The starting design was an antibody Fv modelled against a 50S ribosomal protein L7ae-like protein from Bacillota, with CDR-H3 lying along a target strand and CDR-H1 and the light-chain loops gripping the surrounding surface.

Target sequence: MIGDAERSKLQVGYKQAVRALNENKASKVFVAEDCDDHIKDGVSKIAMQSNTPVFFISTMKELGNMCKIEVGASCAVVLK

Starting design: VH: QITLKESGPTLVKPTQTLTLTCTFSGFSLNKRALGASWIRQPPGKALEWLASINLTDAELYNPSLKSRLTVTKDTSKNQVVLTMTNMDPVDTATYYCARAYNYVFDYWGQGTLVTVSS VL: DIQMTQSPSSLSTSVGDRVTITCRASQDISDDVAWYQQKPGKAPKLLIYDADILESGVASRFSGSGSGTDFTFTISSLQPEDVATYFCQQFYTFFSTFGQGTKLEIK

The predicted pose of the binder on its target:
């Protein structure tokens, strides 16, 4: 899901994902299925408007692990 | 057991509109990672993705065919419907319904051959 | 549009041989590649996703590798039941594209 080259362009968080999407700087977005619906709906809507693929990960814990952080993550974004 | 099955006409005349229904069981579109997708394969040729729809009614279309395609769903019936307008003999293909998990197609229907000829 | 170019287009080899099939993407697609097997008259079957992850229930003789633009699919020891067409898929963008396929036959 997250390649080695993509890790240097990875940003974690809802605000980071929304900013990158709005600035047309996102190549892909990850969203946890178990986070709040307003986060999932908000990110999905913005990503769709910019034709940015959204990948859904089962849990915030799993997404946190994929991002190599000690806490769960609701969203993450890979920059262009 | 996850199954998908395509149904609809097997013979269509040029210029007509094709409507295909995918009926699935063993899962529902209850996760955003899950989608239902339509993929076709002309005889002896490569697979071509057509359209997908997910839990939130996000519709995705192959850009080269977007003006001819509509995908809708009926969650209560576990059905997804593809409509393709202005059919042409080059559209003769086997049409597959597949389940997508984050854009990877992990379960496929058996396919239905649609022939477009006068 | 991301083009996926497979090589070879066909391959004929013997039971027990190692089989290698490649896909080249027209741009960097990270590891967003899946591999499918399609037997004659049947729907495709997912074998590998994320370039190197084996789908549940798939035989361990199948494997994949690569990242970026060059991807490899391998059958470590060809079995009679592996006669099929194999193809790759990119899912780096929302509008997936497929390689043209590699027809695998036994001599």
């Amino acid at each position: 899901m997250i390649g080695d080259a993509e890790r240097s362009k990875l940003q974690v968080g809802y605000k980071q994902a929304v900013r990158a999407l709005n600035e047309n700087k996102a190549s892909k977005v990850f969203v946890a299925e178990d986070c709040d619906d307003h986060i999932k709906d908000g990110v999905s809507k913005i990503a769709m408007q910019s034709n940015t693929p959204v990948f859904f990960i089962s849990t915030m814990k799993e997404l946190g692990n994929m991002c190599k952080i000690e806490v769960g993550a609701s969203c993450a974004v890979v920059l262009k | 057991q996850i199954t998908l099955k395509e149904s609809g006409p097997t013979l269509v005349k040029p210029t007509q509109t094709l409507t295909l229904t995918c009926t699935f069981s063993g899962f529902s579109l209850n996760k955003r990672a899950l989608g239902a997708s339509w993929i076709r394969q002309p005889p002896g040729k490569a697979l071509e993705w057509l359209a997908s729809i997910n839990l939130t009614d996000a519709e995705l279309y192959n850009p080269s065919l977007k003006s001819r395609l509509t995908v809708t769903k009926d969650t209560s019936k576990n059905q997804v419907v593809l409509t393709m307008t202005n059919m042409d003999p080059v559209d003769t293909a086997t049409y597959y319904c597949a389940r997508a998990y984050n854009y990877v197609f992990d379960y496929w229907g058996q396919g239905t051959l649609v022939t477009v000829s006068s | 549009d991301i083009q996926m170019t497979q090589s070879p287009s066909s391959l004929s080899t013997s039971v027990g041989d190692r089989v290698t099939i490649t896909c080249r993407a027209s741009q960097d697609i990270s590891d967003d590649v899946a591999w499918y097997q399609q037997k004659p008259g049947k729907a495709p079957k997912l074998l590998i996703y994320d370039a190197d992850i084996l789908e549940s229930g798939v035989a361990s003789r199948f494997s994949g590798s690569g990242s970026g633009t060059d991807f490899t699919f391998t059958i470590s020891s060809l079995q009679p039941e592996d006669v099929a067409t194999y193809f790759c898929q990119q899912f780096y963008t929302f509008f997936s594209t497929f390689g043209q396929g590699t027809k695998l036959e036994i001599k």

All structures and outcomes were computed rather than measured, each effect coming from a comparison of predicted interfaces. Binder residues carry the prefix H: (heavy) or L: (light), and unprefixed residues belong to the target. Numbering is sequential along each chain.

H:Asn102 and H:Tyr103 hydrogen-bonded to the strand backbone at Phe56 and Val54, respectively, and joined L:Phe91 in packing against Phe55. H:Arg32 and H:Ala33 made backbone hydrogen bonds to Glu33, and the arginine formed salt bridges with helix residues Asp37 and Asp41. L:Ser30 hydrogen-bonded to Glu6, L:Asp32 paired with Lys28, and L:Phe94 rested on Asn51. Each design was compared with its parent, the best design up to that point.

H:Asn102Gly/L:Ser30Leu, when placed in the starting design, shifted predicted binding very unfavorably. No reliable pose emerged. Glycine lacks the side chain with which H:Asn102 had engaged Phe55 and the Phe56 backbone, and leucine lacks the serine hydroxyl suited to Glu6. Either loss could have been responsible.

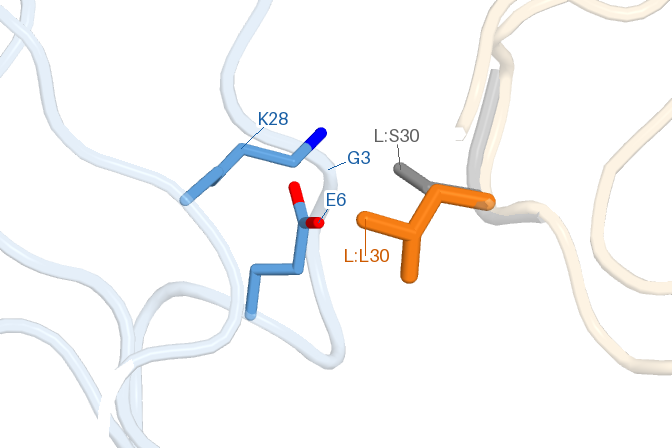
L:Ser30Leu is laid onto the parent's pose, with the old side chain in gray, the new one in orange, and target Gly3, Glu6 and Lys28 in blue. The close-ups each come from a single predicted structure, whose polar contacts are dashed; only those that persist from model to model count as bonds in the text.

The computed effect of H:Arg32Tyr/H:Ala33Ser/H:Asp57Gly on binding was about neutral, and the parent was kept. Tyrosine gave up the salt bridges but packed against Glu33, Lys40, Asp41 and Phe56 and hydrogen-bonded to Asp41. Serine added a hydrogen bond to Glu33, while H:57 made no lasting contact in either form. Gains and losses may have cancelled.

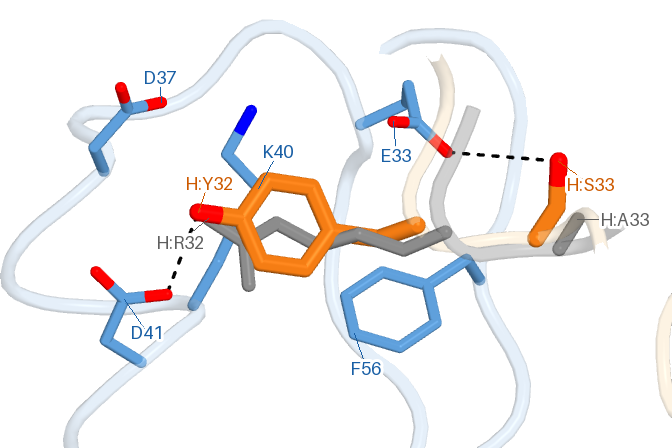
H:Arg32Tyr and H:Ala33Ser are shown with target Glu33, Asp37, Lys40, Asp41 and Phe56.

L:Phe94Pro left the modelled hold on the target tighter, and this design became the parent. Phenylalanine had reached only Asn51, whereas proline lay against Asn51, Thr52 and Pro53, and neighboring L:Phe95 also came to rest on Asn51. The compact, rigid ring probably let CDR-L3 fit this target loop more closely.

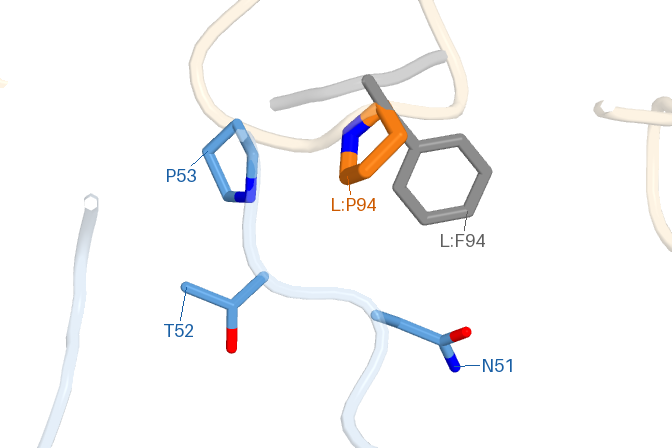
L:Phe94Pro is shown with target Asn51, Thr52 and Pro53.

The H:Arg32Tyr single mutant looked like a wash in the prediction and was not retained. The salt bridges to Asp37 and Asp41 again gave way to broader packing and a hydrogen bond to Asp41, with the backbone bond to Glu33 intact. Removing a positive charge from beside Lys40 may have helped offset the lost ion pairs.

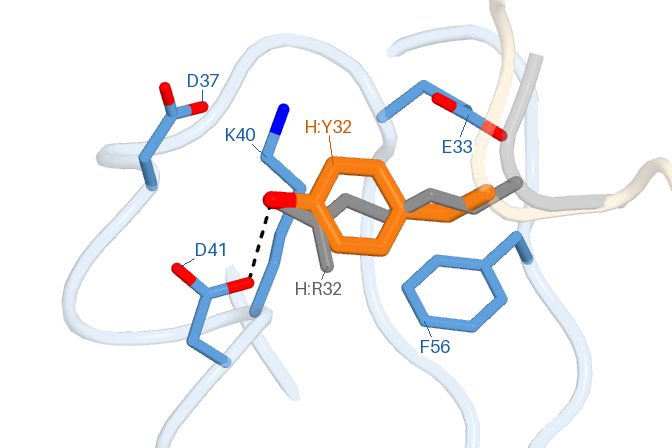
H:Arg32Tyr is shown with target Glu33, Asp37, Lys40, Asp41 and Phe56.

H:Lys31Arg/H:Asn102Val left the Fv a far weaker predicted binder, one that could not be placed with confidence. H:Lys31 had only grazed Glu33, whereas H:Asn102 had contacted Met1 and Phe55 and bonded to the Phe56 backbone. Valine's side chain cannot hydrogen-bond, making it the likelier cause, although the edits were not separated.

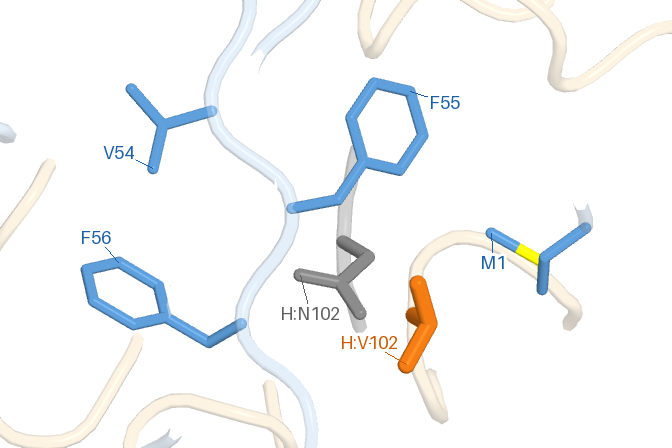
H:Asn102Val is shown with target Met1, Val54, Phe55 and Phe56.

Placing H:Arg32Pro/H:Ala36Ile/H:Asp57Gly in the parent shifted computed binding sharply for the worse. Proline touched Glu33 and Phe56 but made neither the salt bridges nor the backbone bond to Glu33, consistent with its lack of charge and of an amide hydrogen. H:Ala33 also lost its bond to Glu33 and settled against Phe56. The other edited positions had no steady contacts, though indirect effects remained possible.

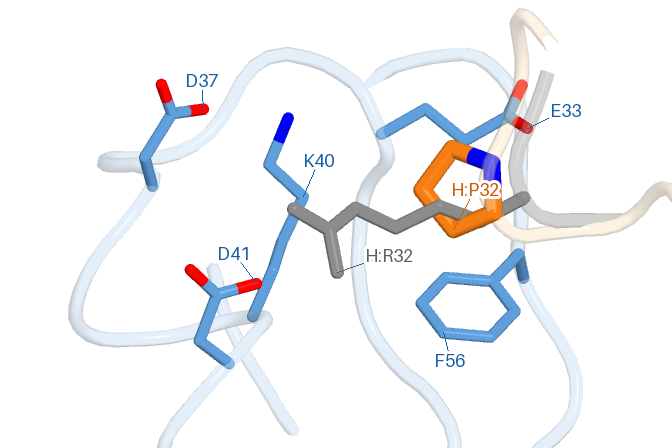
H:Arg32Pro is shown with target Glu33, Asp37, Lys40, Asp41 and Phe56.

The predicted effect of H:Arg32Met/H:Asn102Gly/H:Tyr103Ile on binding was strongly negative, and no dependable complex was obtained. The edits removed the charge facing Asp37 and Asp41, along with both CDR-H3 residues that had bonded to the strand and covered Phe55. With so many anchors altered together, the damage could not be apportioned.

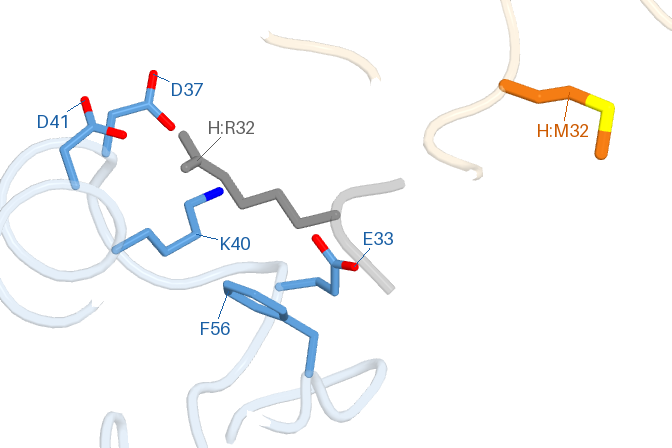
H:Arg32Met is laid onto the parent's pose beside target Glu33, Asp37, Lys40, Asp41 and Phe56.

H:Ala58Glu left the expected hold on the target much looser than the parent's. Alanine had only brushed Met48. Glutamate packed against it, and H:Ala33 gained contact with Phe56, but H:Arg32 lost its salt bridge to Asp37 and L:Pro94 lost Thr52. A larger, charged side chain against this hydrophobic helix residue may have nudged the Fv out of position.

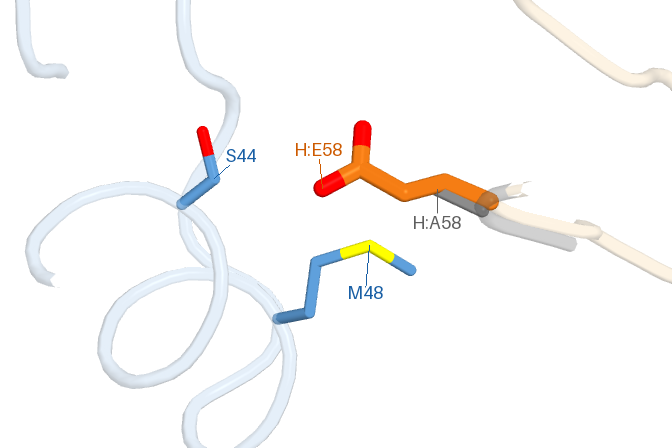
H:Ala58Glu is shown with target Ser44 and Met48.

The H:Ala33Ser/L:Asp31Ile mutant looked like an improvement in predicted binding, and both edits were carried forward. L:Asp31 had sat near the similarly charged Glu6, whereas isoleucine packed against Ile2 and Gly3. H:Ser33 simply kept the backbone bond to Glu33. Exchanging repulsion for nonpolar contact was the more plausible explanation, but neither edit was examined alone.

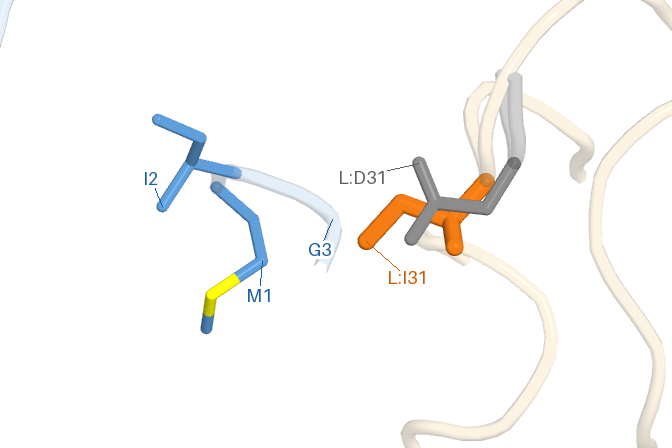
L:Asp31Ile is shown with target Met1, Ile2 and Gly3.

H:Asn102His/L:Asp32Glu made the Fv a much weaker binder in the prediction, with its placement uncertain. Histidine can hydrogen-bond, but its ring may not have matched asparagine's geometry at the Phe56 backbone. Glutamate kept the charge that had paired with Lys28, yet its extra length could have disturbed that pairing or increased repulsion from Glu6.

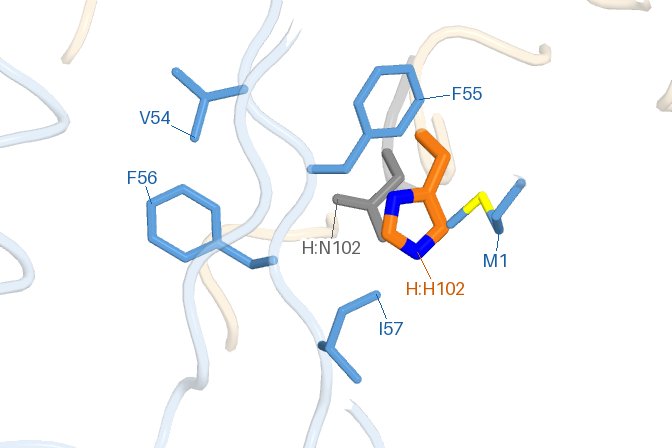
H:Asn102His is shown with target Met1, Val54, Phe55, Phe56 and Ile57.

L:Pro94Lys, introduced into the parent, shifted modelled binding unfavorably. Lysine touched and hydrogen-bonded to Asn51 but gave up Thr52 and Pro53. L:Phe95 also left Asn51, and the salt bridge from H:Arg32 to Asp37 disappeared. The new polar bond apparently did not repay the loss of proline's close fit.

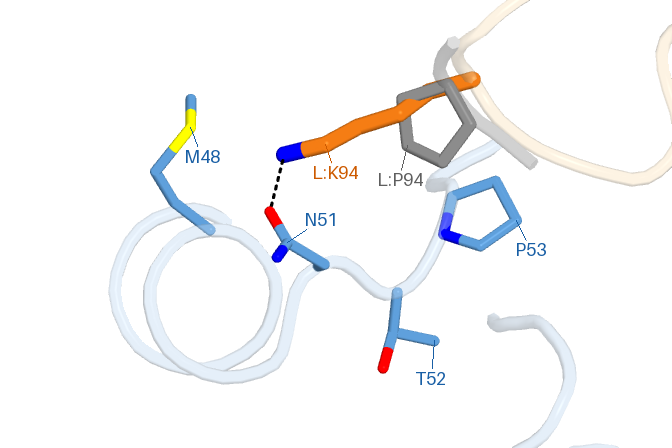
L:Pro94Lys is shown with target Met48, Asn51, Thr52 and Pro53.

The effect of H:Ser33Ile/H:Tyr101Arg/L:Phe91Leu on computed binding was strongly negative. Isoleucine kept the backbone bond to Glu33 and reached Phe56, but arginine lost tyrosine's faint contact with Phe56, and leucine only skimmed Phe55. H:Tyr103 no longer packed against Pro53 and Val54, nor L:Pro94 against Asn51. Looser packing around the strand probably contributed, though no single edit could be blamed.

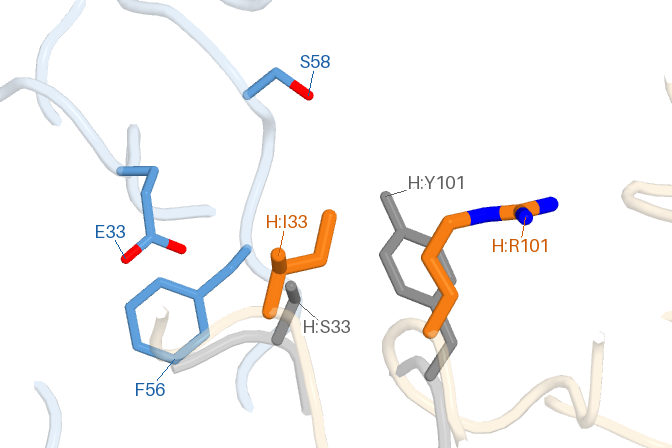
H:Ser33Ile and H:Tyr101Arg are shown with target Glu33, Phe56 and Ser58.

H:Arg32Thr/L:Pro94Phe/L:Phe95Asn left the predicted grip far looser. Of arginine's contacts, threonine retained only Phe56, which H:Ser33 now also touched. L:Phe94 again reached Asn51 alone, and L:Asn95 made no stable contact. The design thus seemed to weaken separate patches at once, in part by undoing the favorable proline edit.

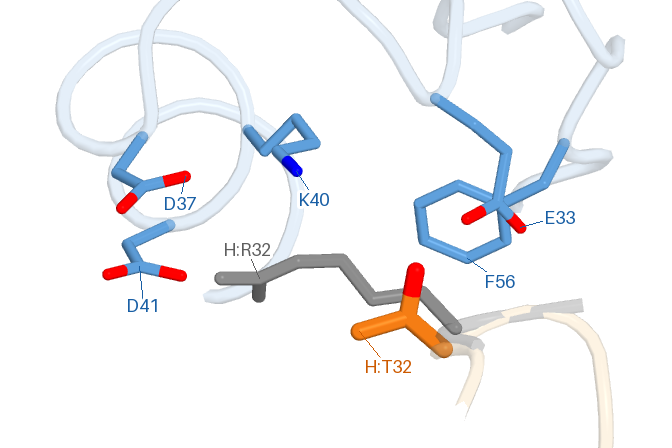
H:Arg32Thr is shown with target Glu33, Asp37, Lys40, Asp41 and Phe56.

The H:Asn102Trp mutant looked like a large step backward in modelled binding and yielded no trustworthy pose. This edit isolated a position previously changed only alongside others. Together with the glycine, valine and histidine designs, it suggested that packing against Phe55 while bonding to the Phe56 backbone required asparagine's particular size and amide geometry.

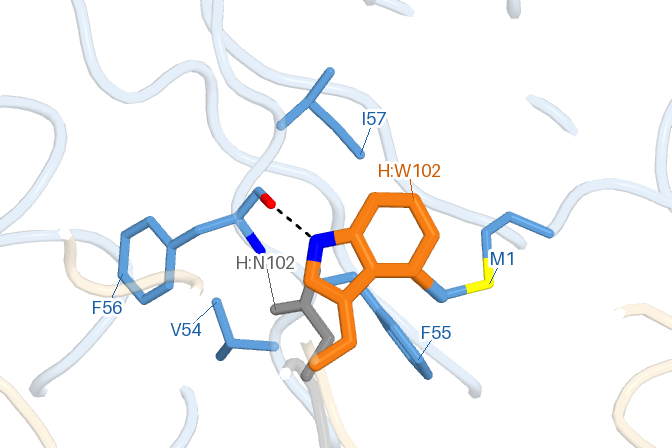
H:Asn102Trp is shown with target Met1, Val54, Phe55, Phe56 and Ile57.

H:Arg32Tyr/H:Gly35Ala/H:Thr56Val left the Fv a stronger predicted binder, and this design became the parent. Tyrosine again replaced the salt bridges with packing and a hydrogen bond to Asp41. H:Val56 grazed Asp41 where threonine had made no steady contact, H:Ala35 stayed off the target, and H:Lys31 gained packing against Glu33. Because tyrosine alone had been neutral in an earlier parent, its companions may have helped by shaping the loops, but the contacts did not settle this.

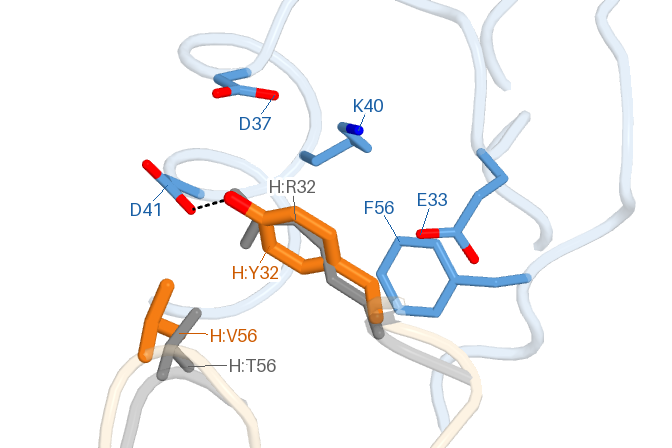
H:Arg32Tyr and H:Thr56Val are shown with target Glu33, Asp37, Lys40, Asp41 and Phe56.

H:Tyr101Glu, placed in this parent, left computed binding about where it was and was not adopted. Tyrosine's glancing contacts with Phe56 and Ser58 vanished, as did the side-chain hydrogen bond from H:Ser33 to Glu33. These interactions therefore appeared to contribute little.

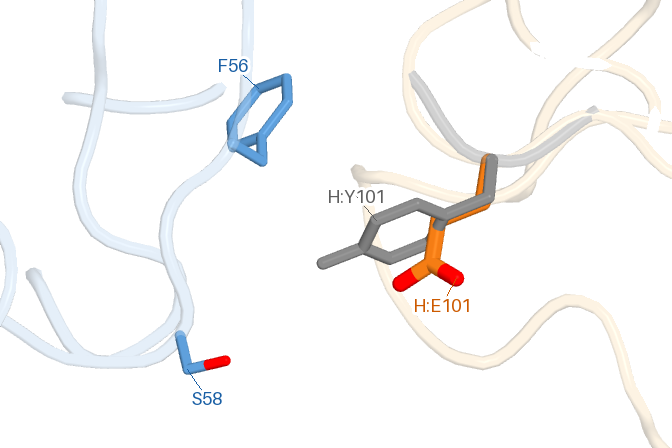
H:Tyr101Glu is shown with target Phe56 and Ser58.

The predicted effect of H:Tyr32Phe/L:Pro94Asp on binding was strongly negative. Phenylalanine, lacking the hydroxyl, lost the hydrogen bond to Asp41 and also the packing against Glu33, although its backbone bond survived. Aspartate made only marginal contact with Asn51, Thr52 and Pro53. Both changes plausibly mattered, but their shares were unknown.

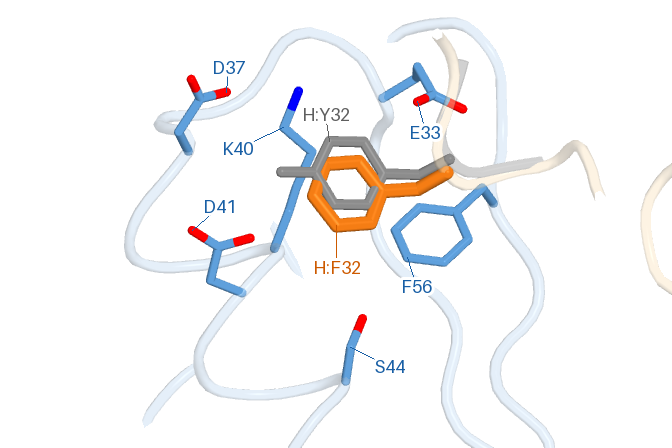
H:Tyr32Phe is shown with target Glu33, Asp37, Lys40, Asp41, Ser44 and Phe56.

The best design overall combined H:Arg32Tyr/H:Ala33Ser/H:Gly35Ala/H:Thr56Val with L:Asp31Ile/L:Phe94Pro. It was predicted to bind far better than the starting design, and its interface was modelled with confidence.

Final design: VH: QITLKESGPTLVKPTQTLTLTCTFSGFSLNKYSLAASWIRQPPGKALEWLASINLVDAELYNPSLKSRLTVTKDTSKNQVVLTMTNMDPVDTATYYCARAYNYVFDYWGQGTLVTVSS VL: DIQMTQSPSSLSTSVGDRVTITCRASQDISIDVAWYQQKPGKAPKLLIYDADILESGVASRFSGSGSGTDFTFTISSLQPEDVATYFCQQFYTPFSTFGQGTKLEIK

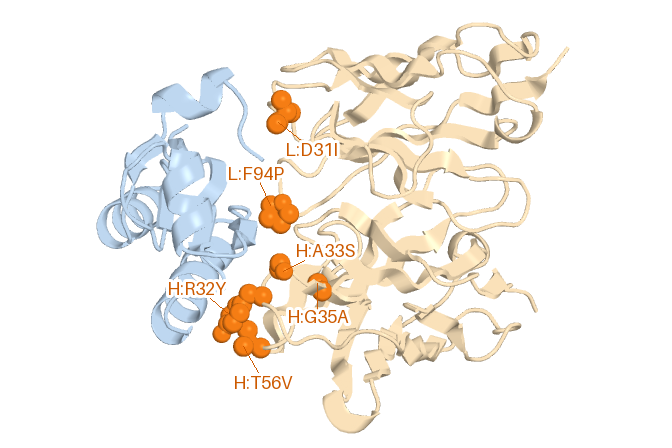
The whole final complex is shown with the target in pale blue, the binder in pale orange, and side chains that differ from the start as orange spheres.

Taken together, the predictions favored a binder anchored on the target strand from Val54 to Phe56, with asparagine at H:102 and tyrosine at H:103 bonding to its backbone, and an aromatic ring at L:91 against Phe55. The evidence was firmest for H:Asn102, as the others were changed only in combination. At H:32 they favored arginine or tyrosine, each able to reach Asp41 with a polar group while preserving the backbone bonds from CDR-H1 to Glu33. Tyrosine did best alongside H:Ala35 and H:Val56. In the light chain they favored proline at L:94 against the loop from Asn51 to Pro53 and, less certainly, a nonpolar residue at L:31 against Ile2 and Gly3. The best design also retained the polar pairings of L:Ser30 with Glu6 and L:Asp32 with Lys28.

The predictions argued against replacing H:Asn102, putting glutamate in place of the small H:Ala58 beside Met48, or exchanging L:Pro94 for a bulky or charged residue. Combined edits also cast doubt on proline or threonine at H:32 and on an acid at L:31 near Glu6. An added contact offered no predicted benefit when it came at the expense of the existing fit around the strand and its neighboring loop.